Editing a nanobody against an Actinomycetes PH domain-containing protein

The target, a PH domain-containing protein from Actinomycetes: MSYGVLVSKTGHLMVETTGAGGDSDTDAALDRFQLLWGGASVPGRLTLTKLHLNYIPNRAGRGMAMLNLNLRDITEVEIGGGRVSKVVGLRTPRHVVRIRCLGAPALATEVAELVADLKRHHRRV

The starting nanobody, numbered sequentially along its chain: EVQLVESGGGVVQPGGSLRLSCAASGFTISNWKMYWYRQAAGIERELIASIDRRGTKDYADSVKGRFTISRDNSENTMYLQMNSLRAEDTGLYYCVKLKIILRIPMDSDNNYHWGQGTLVTVSS

Predicted starting complex, target first:
């Protein structure tokens, strides 16, 4: 159950391994997602809260796992993609998650604000 | 080019009021989370208020009930109404937003645009 849902929308998500060093609980979840889906662009629904980005594939059958990205594990946010549609890139120590959806630039901006707030706000007071 | 220009600072007696303005250009203020920070001499910068794109406001405990953040989207301007001012409110006040991005590393404090600041002096 997600409290404080800021965004809920459909889109397509894919996961790439970057080979960079480091690790996180999110990278472990992304490894599992890749075991199920490989490099496929997976249609589904994303939900954003102040702490997580969750993704539920449309073809959530038996053995399907919801992807839960802990925003604290995001090391870089980027906007890329083609002329017609934009793609959000969410980088973690070992992966990049690419999301295609309507309003991708606005999504990228809000995720970046949330991640920045989490990393500035915690541990100093 | 993104610019944030603060104004409205000045000298005021304890218990007085000031209204700060942050005129924004180069972006649409209502599409971004906006922040007010202050910095007193010899002290680290303090986040004192924020307003997100949905209008949700948040305040530091030190200013709750005395300060109100707001914005006027038609004028692309953010405000800070400061009431019941105290000597400890003296400092430079900055408006702040996350930088417009193609790519943002999330481990750097250089990810923000800062205005030049407006000085608030509360004299006892």
């Amino acid at each position: 159950m997600s409290y404080g849902v800021l965004v809920s929308k459909t889109g397509h998500l894919m996961v790439e391994t970057t080979g960079a060093g480091g690790d996180s609980d999110t990278d472990a979840a992304l490894d599992r997602f890749q075991l199920l889906w490989g490099g496929a662009s997976v249609p589904g629904r994303l939900t954003l809260t102040k702490l997580h980005l969750n993704y539920i594939p449309n073809r959530a059958g038996r053995g399907m796992a919801m992807l839960n990205l802990n925003l604290r594990d995001i090391t870089e946010v980027e906007i890329g993609g083609g002329r017609v549609s934009k793609v959000v890139g969410l980088r973690t120590p070992r992966h990049v998650v690419r999301i295609r959806c309507l309003g991708a630039p606005a999504l990228a901006t809000e995720v970046a604000e949330l991640v920045a707030d989490l990393k500035r706000h915690h541990r100093r007071v | 080019e993104v610019q944030l220009v603060e104004s409205g600072g000045g000298v005021v007696q304890p218990g007085g009021s000031l209204r700060l303005s942050c005129a924004a250009s180069g972006f649409t203020i209502s599409n971004w989370k906006m922040y007010w920070y202050r910095q007193a001499a010899g002290i680290e910068r303090e986040l004192i208020a924020s307003i997100d794109r949905r209008g949700t406001k948040d305040y530091a405990d030190s200013v709750k009930g005395r300060f109100t953040i707001s914005r006027d989207n038609s004028e692309n301007t953010m405000y800070l109404q400061m009431n019941s001012l105290r000597a400890e409110d003296t400092g430079l006040y900055y408006c702040v937003k996350l930088k417009i991005i193609l790519r943002i590393p999330m481990d750097s404090d250089n990810n923000y645009h800062w205005g030049q600041g407006t000085l608030v002096t509360v004299s006892s």

Every structure and binding effect here is computed, not measured.

Mutant 1. I101M+P105N changes two residues in the binder's CDR3: I101 grazes target V77, and P105 grazes target T75 and E76. Is the pair expected to help or hurt binding? Prediction: it helps, and becomes the current lead. M101 finds no lasting partner and N105 remains peripheral, but binder M106 gains contact with target A116, and binder D107 forms a salt bridge with target K119. The loop may settle differently, though neither edit can be credited alone.

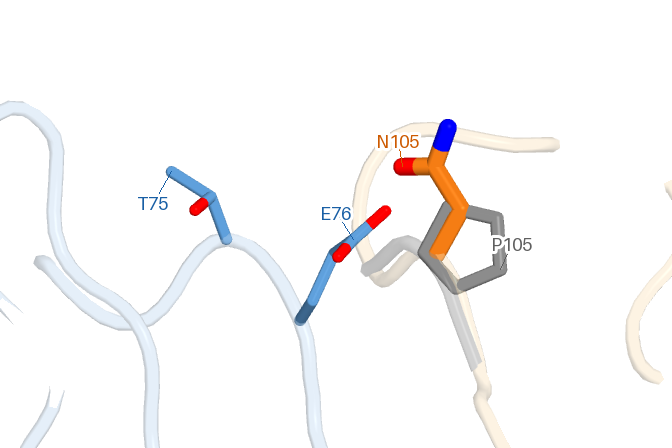
P105N near target T75 and E76, with the old side chain gray, the new one orange and target residues blue. Throughout, dashed lines are the polar contacts of just the one model drawn; the discussion ignores those that don't recur across predictions.

Mutant 2. K33N replaces a CDR1 lysine that pairs with target D117, rests against target E113 and hydrogen-bonds to it through the backbone. Is this mutant predicted to bind more strongly? Prediction: no, far more weakly, with no reliable bound structure. Asparagine is short and neutral, probably a poor match for this acidic helix face.

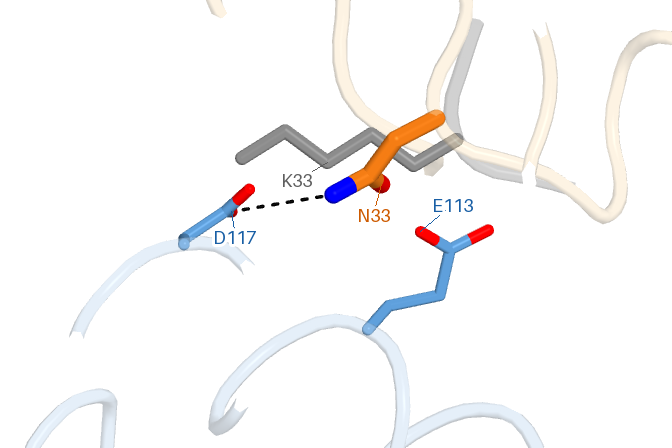
K33N beside target E113 and D117.

Mutant 3. K33G+R54L+R103T removes that lysine and two binder arginines. R54, in CDR2, pairs with target E110, lies against target L6 and hydrogen-bonds to its backbone. R103, in CDR3, bridges to target E76 and E78. Is this an upgrade over the current lead? Prediction: no, a steep downgrade, without a convincing complex. Losing three positive charges that face acidic residues is the likely cause, though their shares cannot be separated.

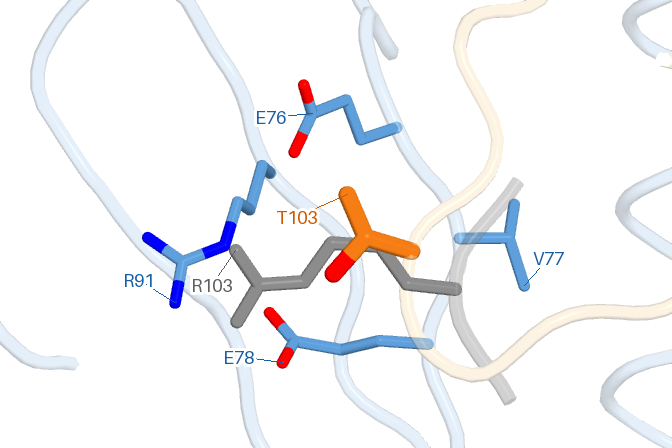
R103T with target E76, V77, E78 and R91.

Mutant 4. L98N changes a CDR3 leucine nestled against A112 and E113 on the target helix. Would one anticipate weaker binding than the current lead's? Prediction: yes, much weaker, and the binder's placement becomes uncertain. Asparagine is close to leucine in size, but burying its polar amide probably costs hydrogen bonds to water that this patch cannot repay.

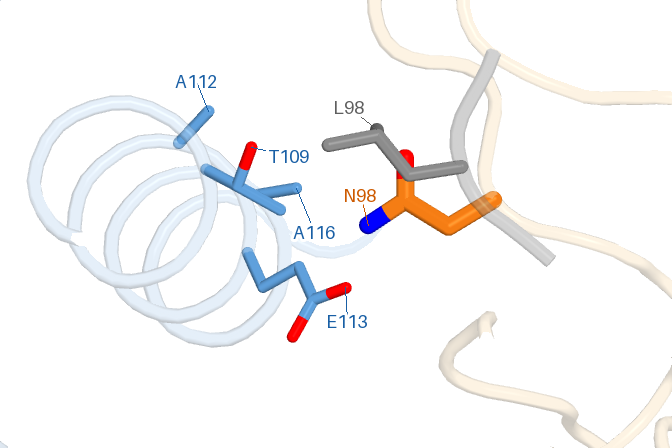
L98N among target T109, A112, E113 and A116.

Mutant 5. R54E reverses the charge of the binder arginine that holds target L6 and E110. Should it be considered a downgrade? Prediction: yes, a large one, with no dependable binding geometry. Glutamate's side chain cannot donate the hydrogen bond to L6, and it probably repels E110.

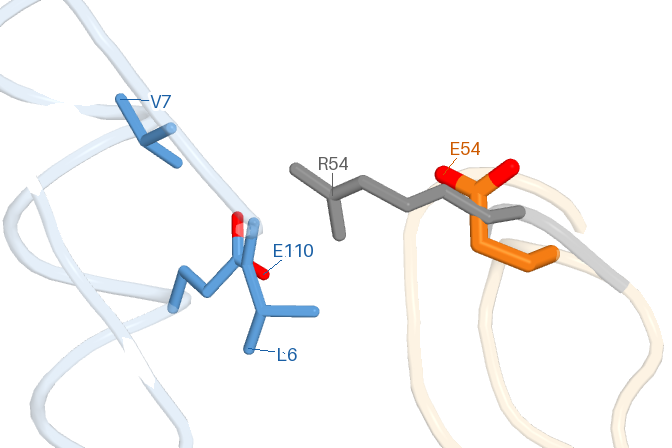
R54E near target L6, V7 and E110.

Mutant 6. R54V+R103H+D107T replaces the binder's salt-bridge partners for target E110, E76, E78 and K119. Is a gain in affinity expected? Prediction: no, affinity falls sharply, and no trustworthy complex emerges. The largely neutral replacements presumably cannot sustain those charge pairs, but no single edit can be blamed.

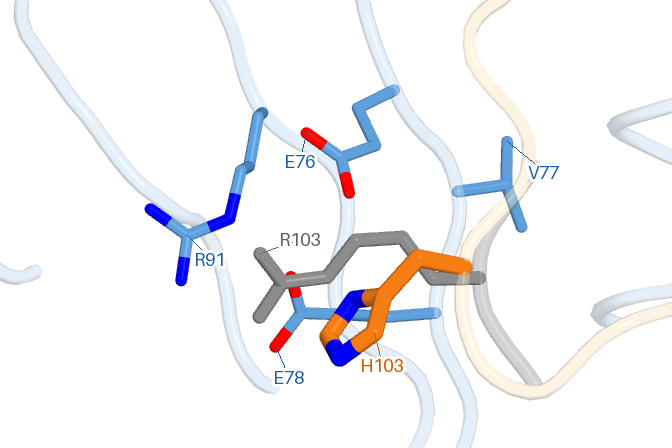
R103H with target E76, V77, E78 and R91.

Mutant 7. L102P puts proline where the CDR3 backbone hydrogen-bonds to the backbone of I79, on a target strand. Is it an upgrade? Prediction: yes, and it becomes the current lead. The I79 bond survives, as proline can still accept through its carbonyl. Binder R45 and Y112 now reach target V125 and H122 respectively, while binder M106 slips off target K119. Proline may steady the loop in this particular sequence.

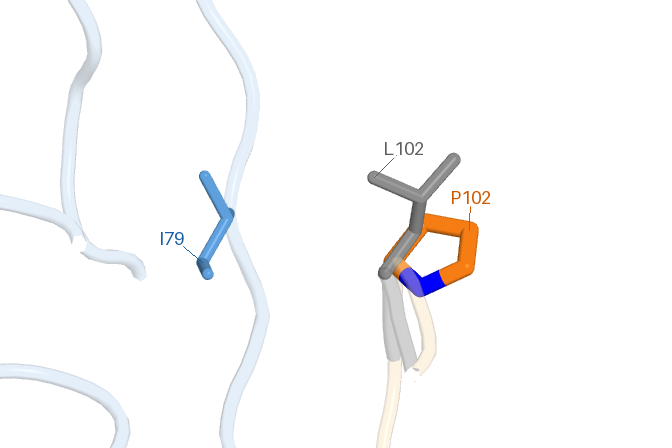
L102P next to target I79.

Mutant 8. W32Y shrinks a CDR1 aromatic that leans on T109 in the target helix. Should that hurt or help modelled binding? Prediction: it helps, and is carried forward. Y32 leans on the same threonine, and binder Y112 loses target H122. The smaller ring may fit more comfortably, but the contacts do not explain the gain.

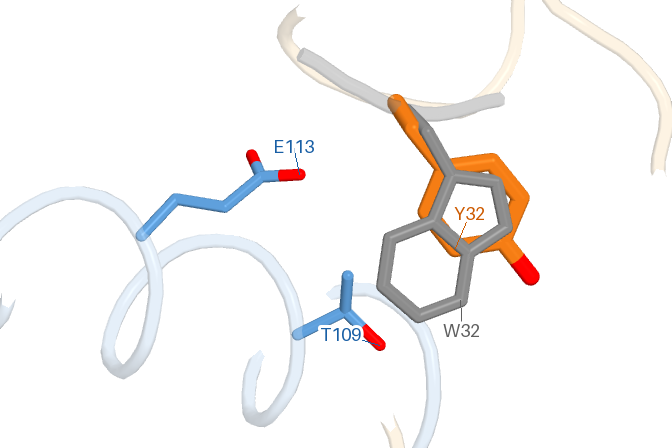
W32Y beside target T109 and E113.

Mutant 9. L98M+I104Y+Y112F alters three CDR3 residues. L98 sits against target A112 and E113, I104 shares a backbone hydrogen bond with target V77, and Y112 skims target A116 and D117. Is stronger binding predicted? Prediction: yes, and all three edits join the current lead. M98 keeps leucine's contacts, Y104 keeps the backbone bond while pressing against target V77 and A112, and F112 settles onto target A116. Binder L47 loses contact with target R120. Fuller packing across the strand and helix plausibly explains the combined gain.

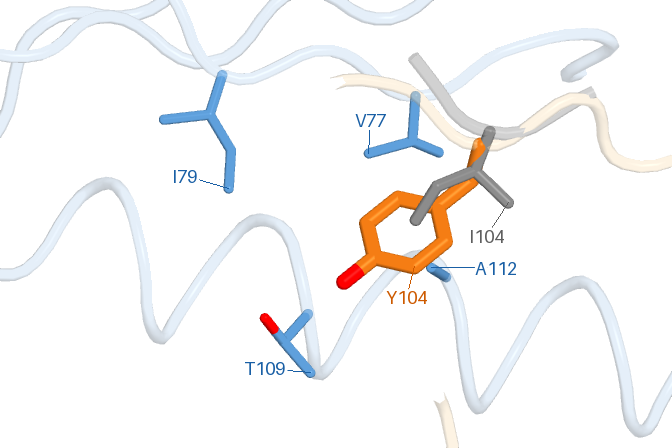
I104Y among target V77, I79, T109 and A112.

Mutant 10. Y35G strips the side chain from a CDR1 tyrosine that rests on target D117 and hydrogen-bonds to it. Would one anticipate poorer binding? Prediction: yes, far poorer, with no well-defined bound arrangement. Glycine offers neither ring nor hydroxyl, so it probably leaves a gap beside D117.

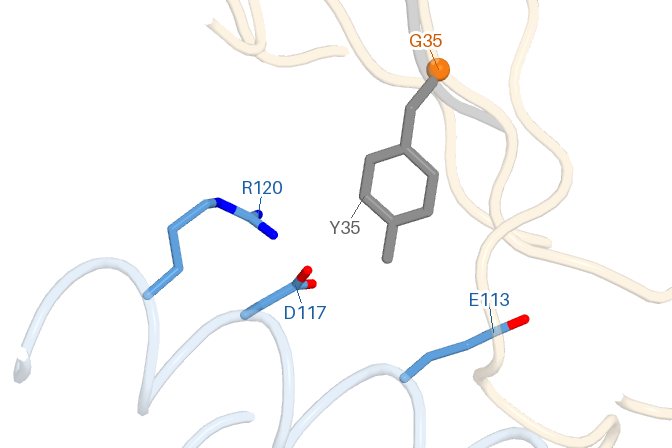
Y35G laid onto the earlier design's pose, with target E113, D117 and R120.

Mutant 11. R54Y+Y104N+M106W changes the binder's arginine at target L6 and E110, its tyrosine at target V77 and A112, and a CDR3 methionine. That methionine bonds backbone to backbone with target T75 and lies between the target's strand (T75 to V77) and helix (A112, V115, A116 and, once again, K119). Does this count as a downgrade? Prediction: yes, a severe one, and the binder cannot be placed reliably. Tryptophan may crowd the groove, asparagine may underfill it, and tyrosine lacks arginine's charge.

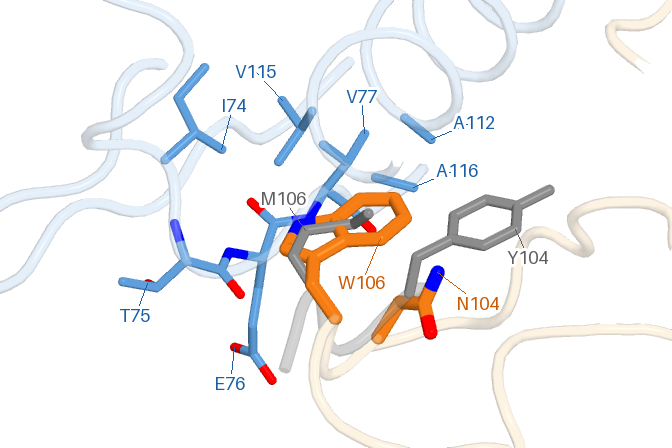
M106W and Y104N with target residues including T75, V77, A112, V115 and A116.

Mutant 12. Y35R offers target D117 a positive partner in place of the binder's hydrogen-bonding tyrosine. Does computed affinity rise? Prediction: no, it drops, though less than with glycine. R35 forms a salt bridge with D117 and a hydrogen bond to the backbone of target E113, but the ring's packing is gone. Shape seems to matter more here than added charge.

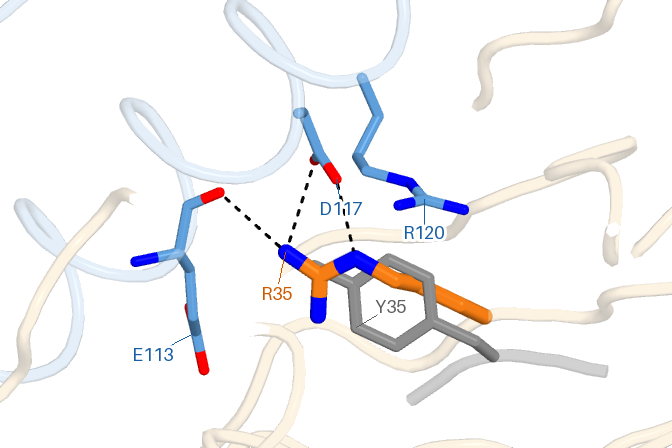
Y35R near target E113, D117 and R120.

Mutant 13. P102L restores leucine at the binder's backbone link to target I79. Is it an upgrade? Prediction: no, a sideways move, so proline stays. Leucine keeps the bond and adds packing against I79, to no clear benefit. Proline's earlier advantage may have depended on residues that have since changed.

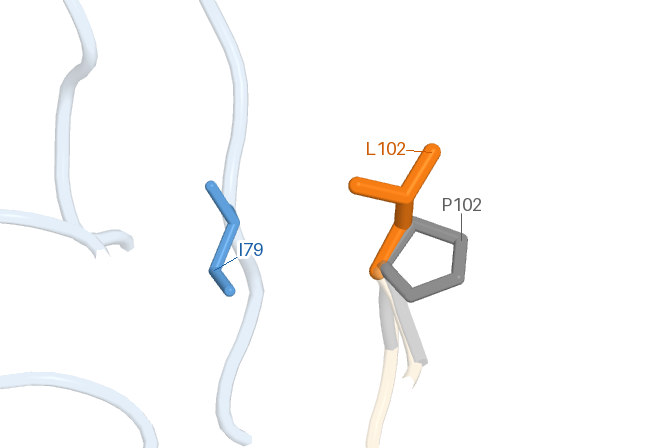
P102L next to target I79.

Mutant 14. Y32R+R54G+R103Y replaces the binder's ring on target T109, its arginine at target L6 and E110, and its arginine at target E76 and E78. Would one anticipate weaker binding? Prediction: yes, much weaker. R32 keeps T109 and pairs with target E113, while binder K33 loses its hold on that glutamate. G54 makes no lasting contact, and Y103 touches and hydrogen-bonds to E76. The new charge pair apparently cannot make up for those lost.

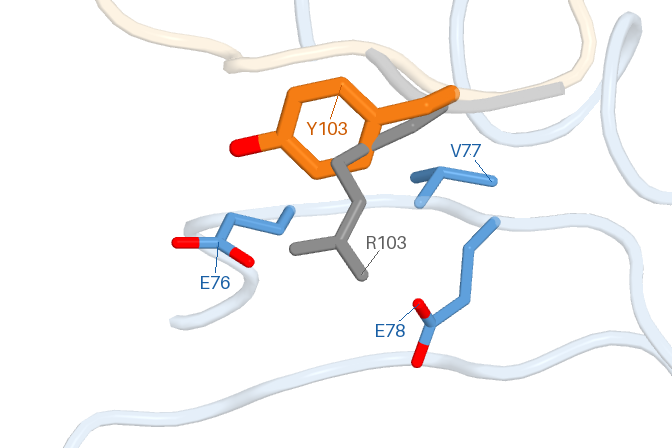
R103Y with target E76, V77 and E78.

Mutant 15. R54L+F112P changes the binder's arginine at target L6 and E110 and its phenylalanine on target A116. Should we call it a downgrade? Prediction: yes, a large one, leaving no credible bound structure. Leucine cannot pair with E110, and proline may both lose the ring's packing and distort CDR3. Either or both could be responsible.

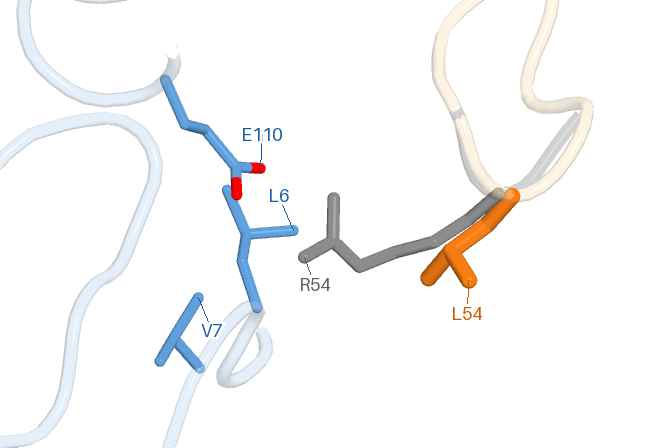
R54L laid onto the earlier design's pose, with target L6, V7 and E110.

The best design overall is mutant 9, which is predicted to bind far better than the starting nanobody and differs from it by W32Y+L98M+I101M+L102P+I104Y+P105N+Y112F.

Its sequence: EVQLVESGGGVVQPGGSLRLSCAASGFTISNYKMYWYRQAAGIERELIASIDRRGTKDYADSVKGRFTISRDNSENTMYLQMNSLRAEDTGLYYCVKMKIMPRYNMDSDNNFHWGQGTLVTVSS

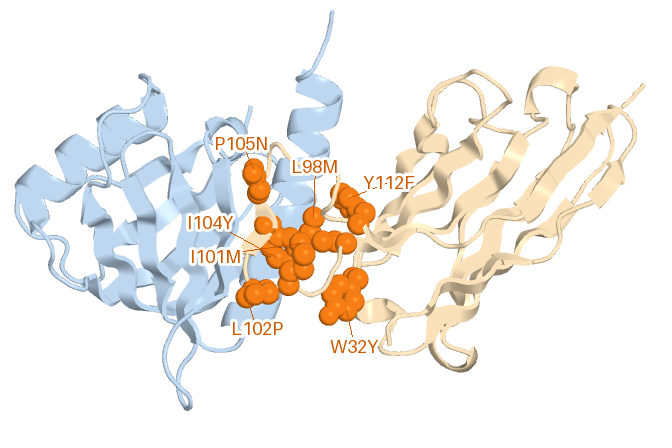
The final complex, with the target pale blue, the binder pale orange and side chains that differ from the start as orange spheres.

So what does this target want? Along its acidic helix face (E110, E113 and D117), the predictions favor long, positive side chains at binder positions 33 and 54 and a tyrosine at 35. Binder R53, R103 and D107 also form salt bridges, though none is tested alone. Against target T109, tyrosine at binder position 32 is favored over tryptophan.

In CDR3, the predictions favor a backbone that pairs with the target strand, using binder positions 102, 104 and 106 against I79, V77 and T75. Position 102 accepts proline or leucine, and 98 suits a nonpolar leucine or methionine. Binder Y104, M106 and F112 fill out the packing, although the evidence for them comes from combined edits. The things to avoid are losing the positive charge at 33 or 54, putting a small polar residue at 98, and giving up the ring at 35, even for a new salt bridge.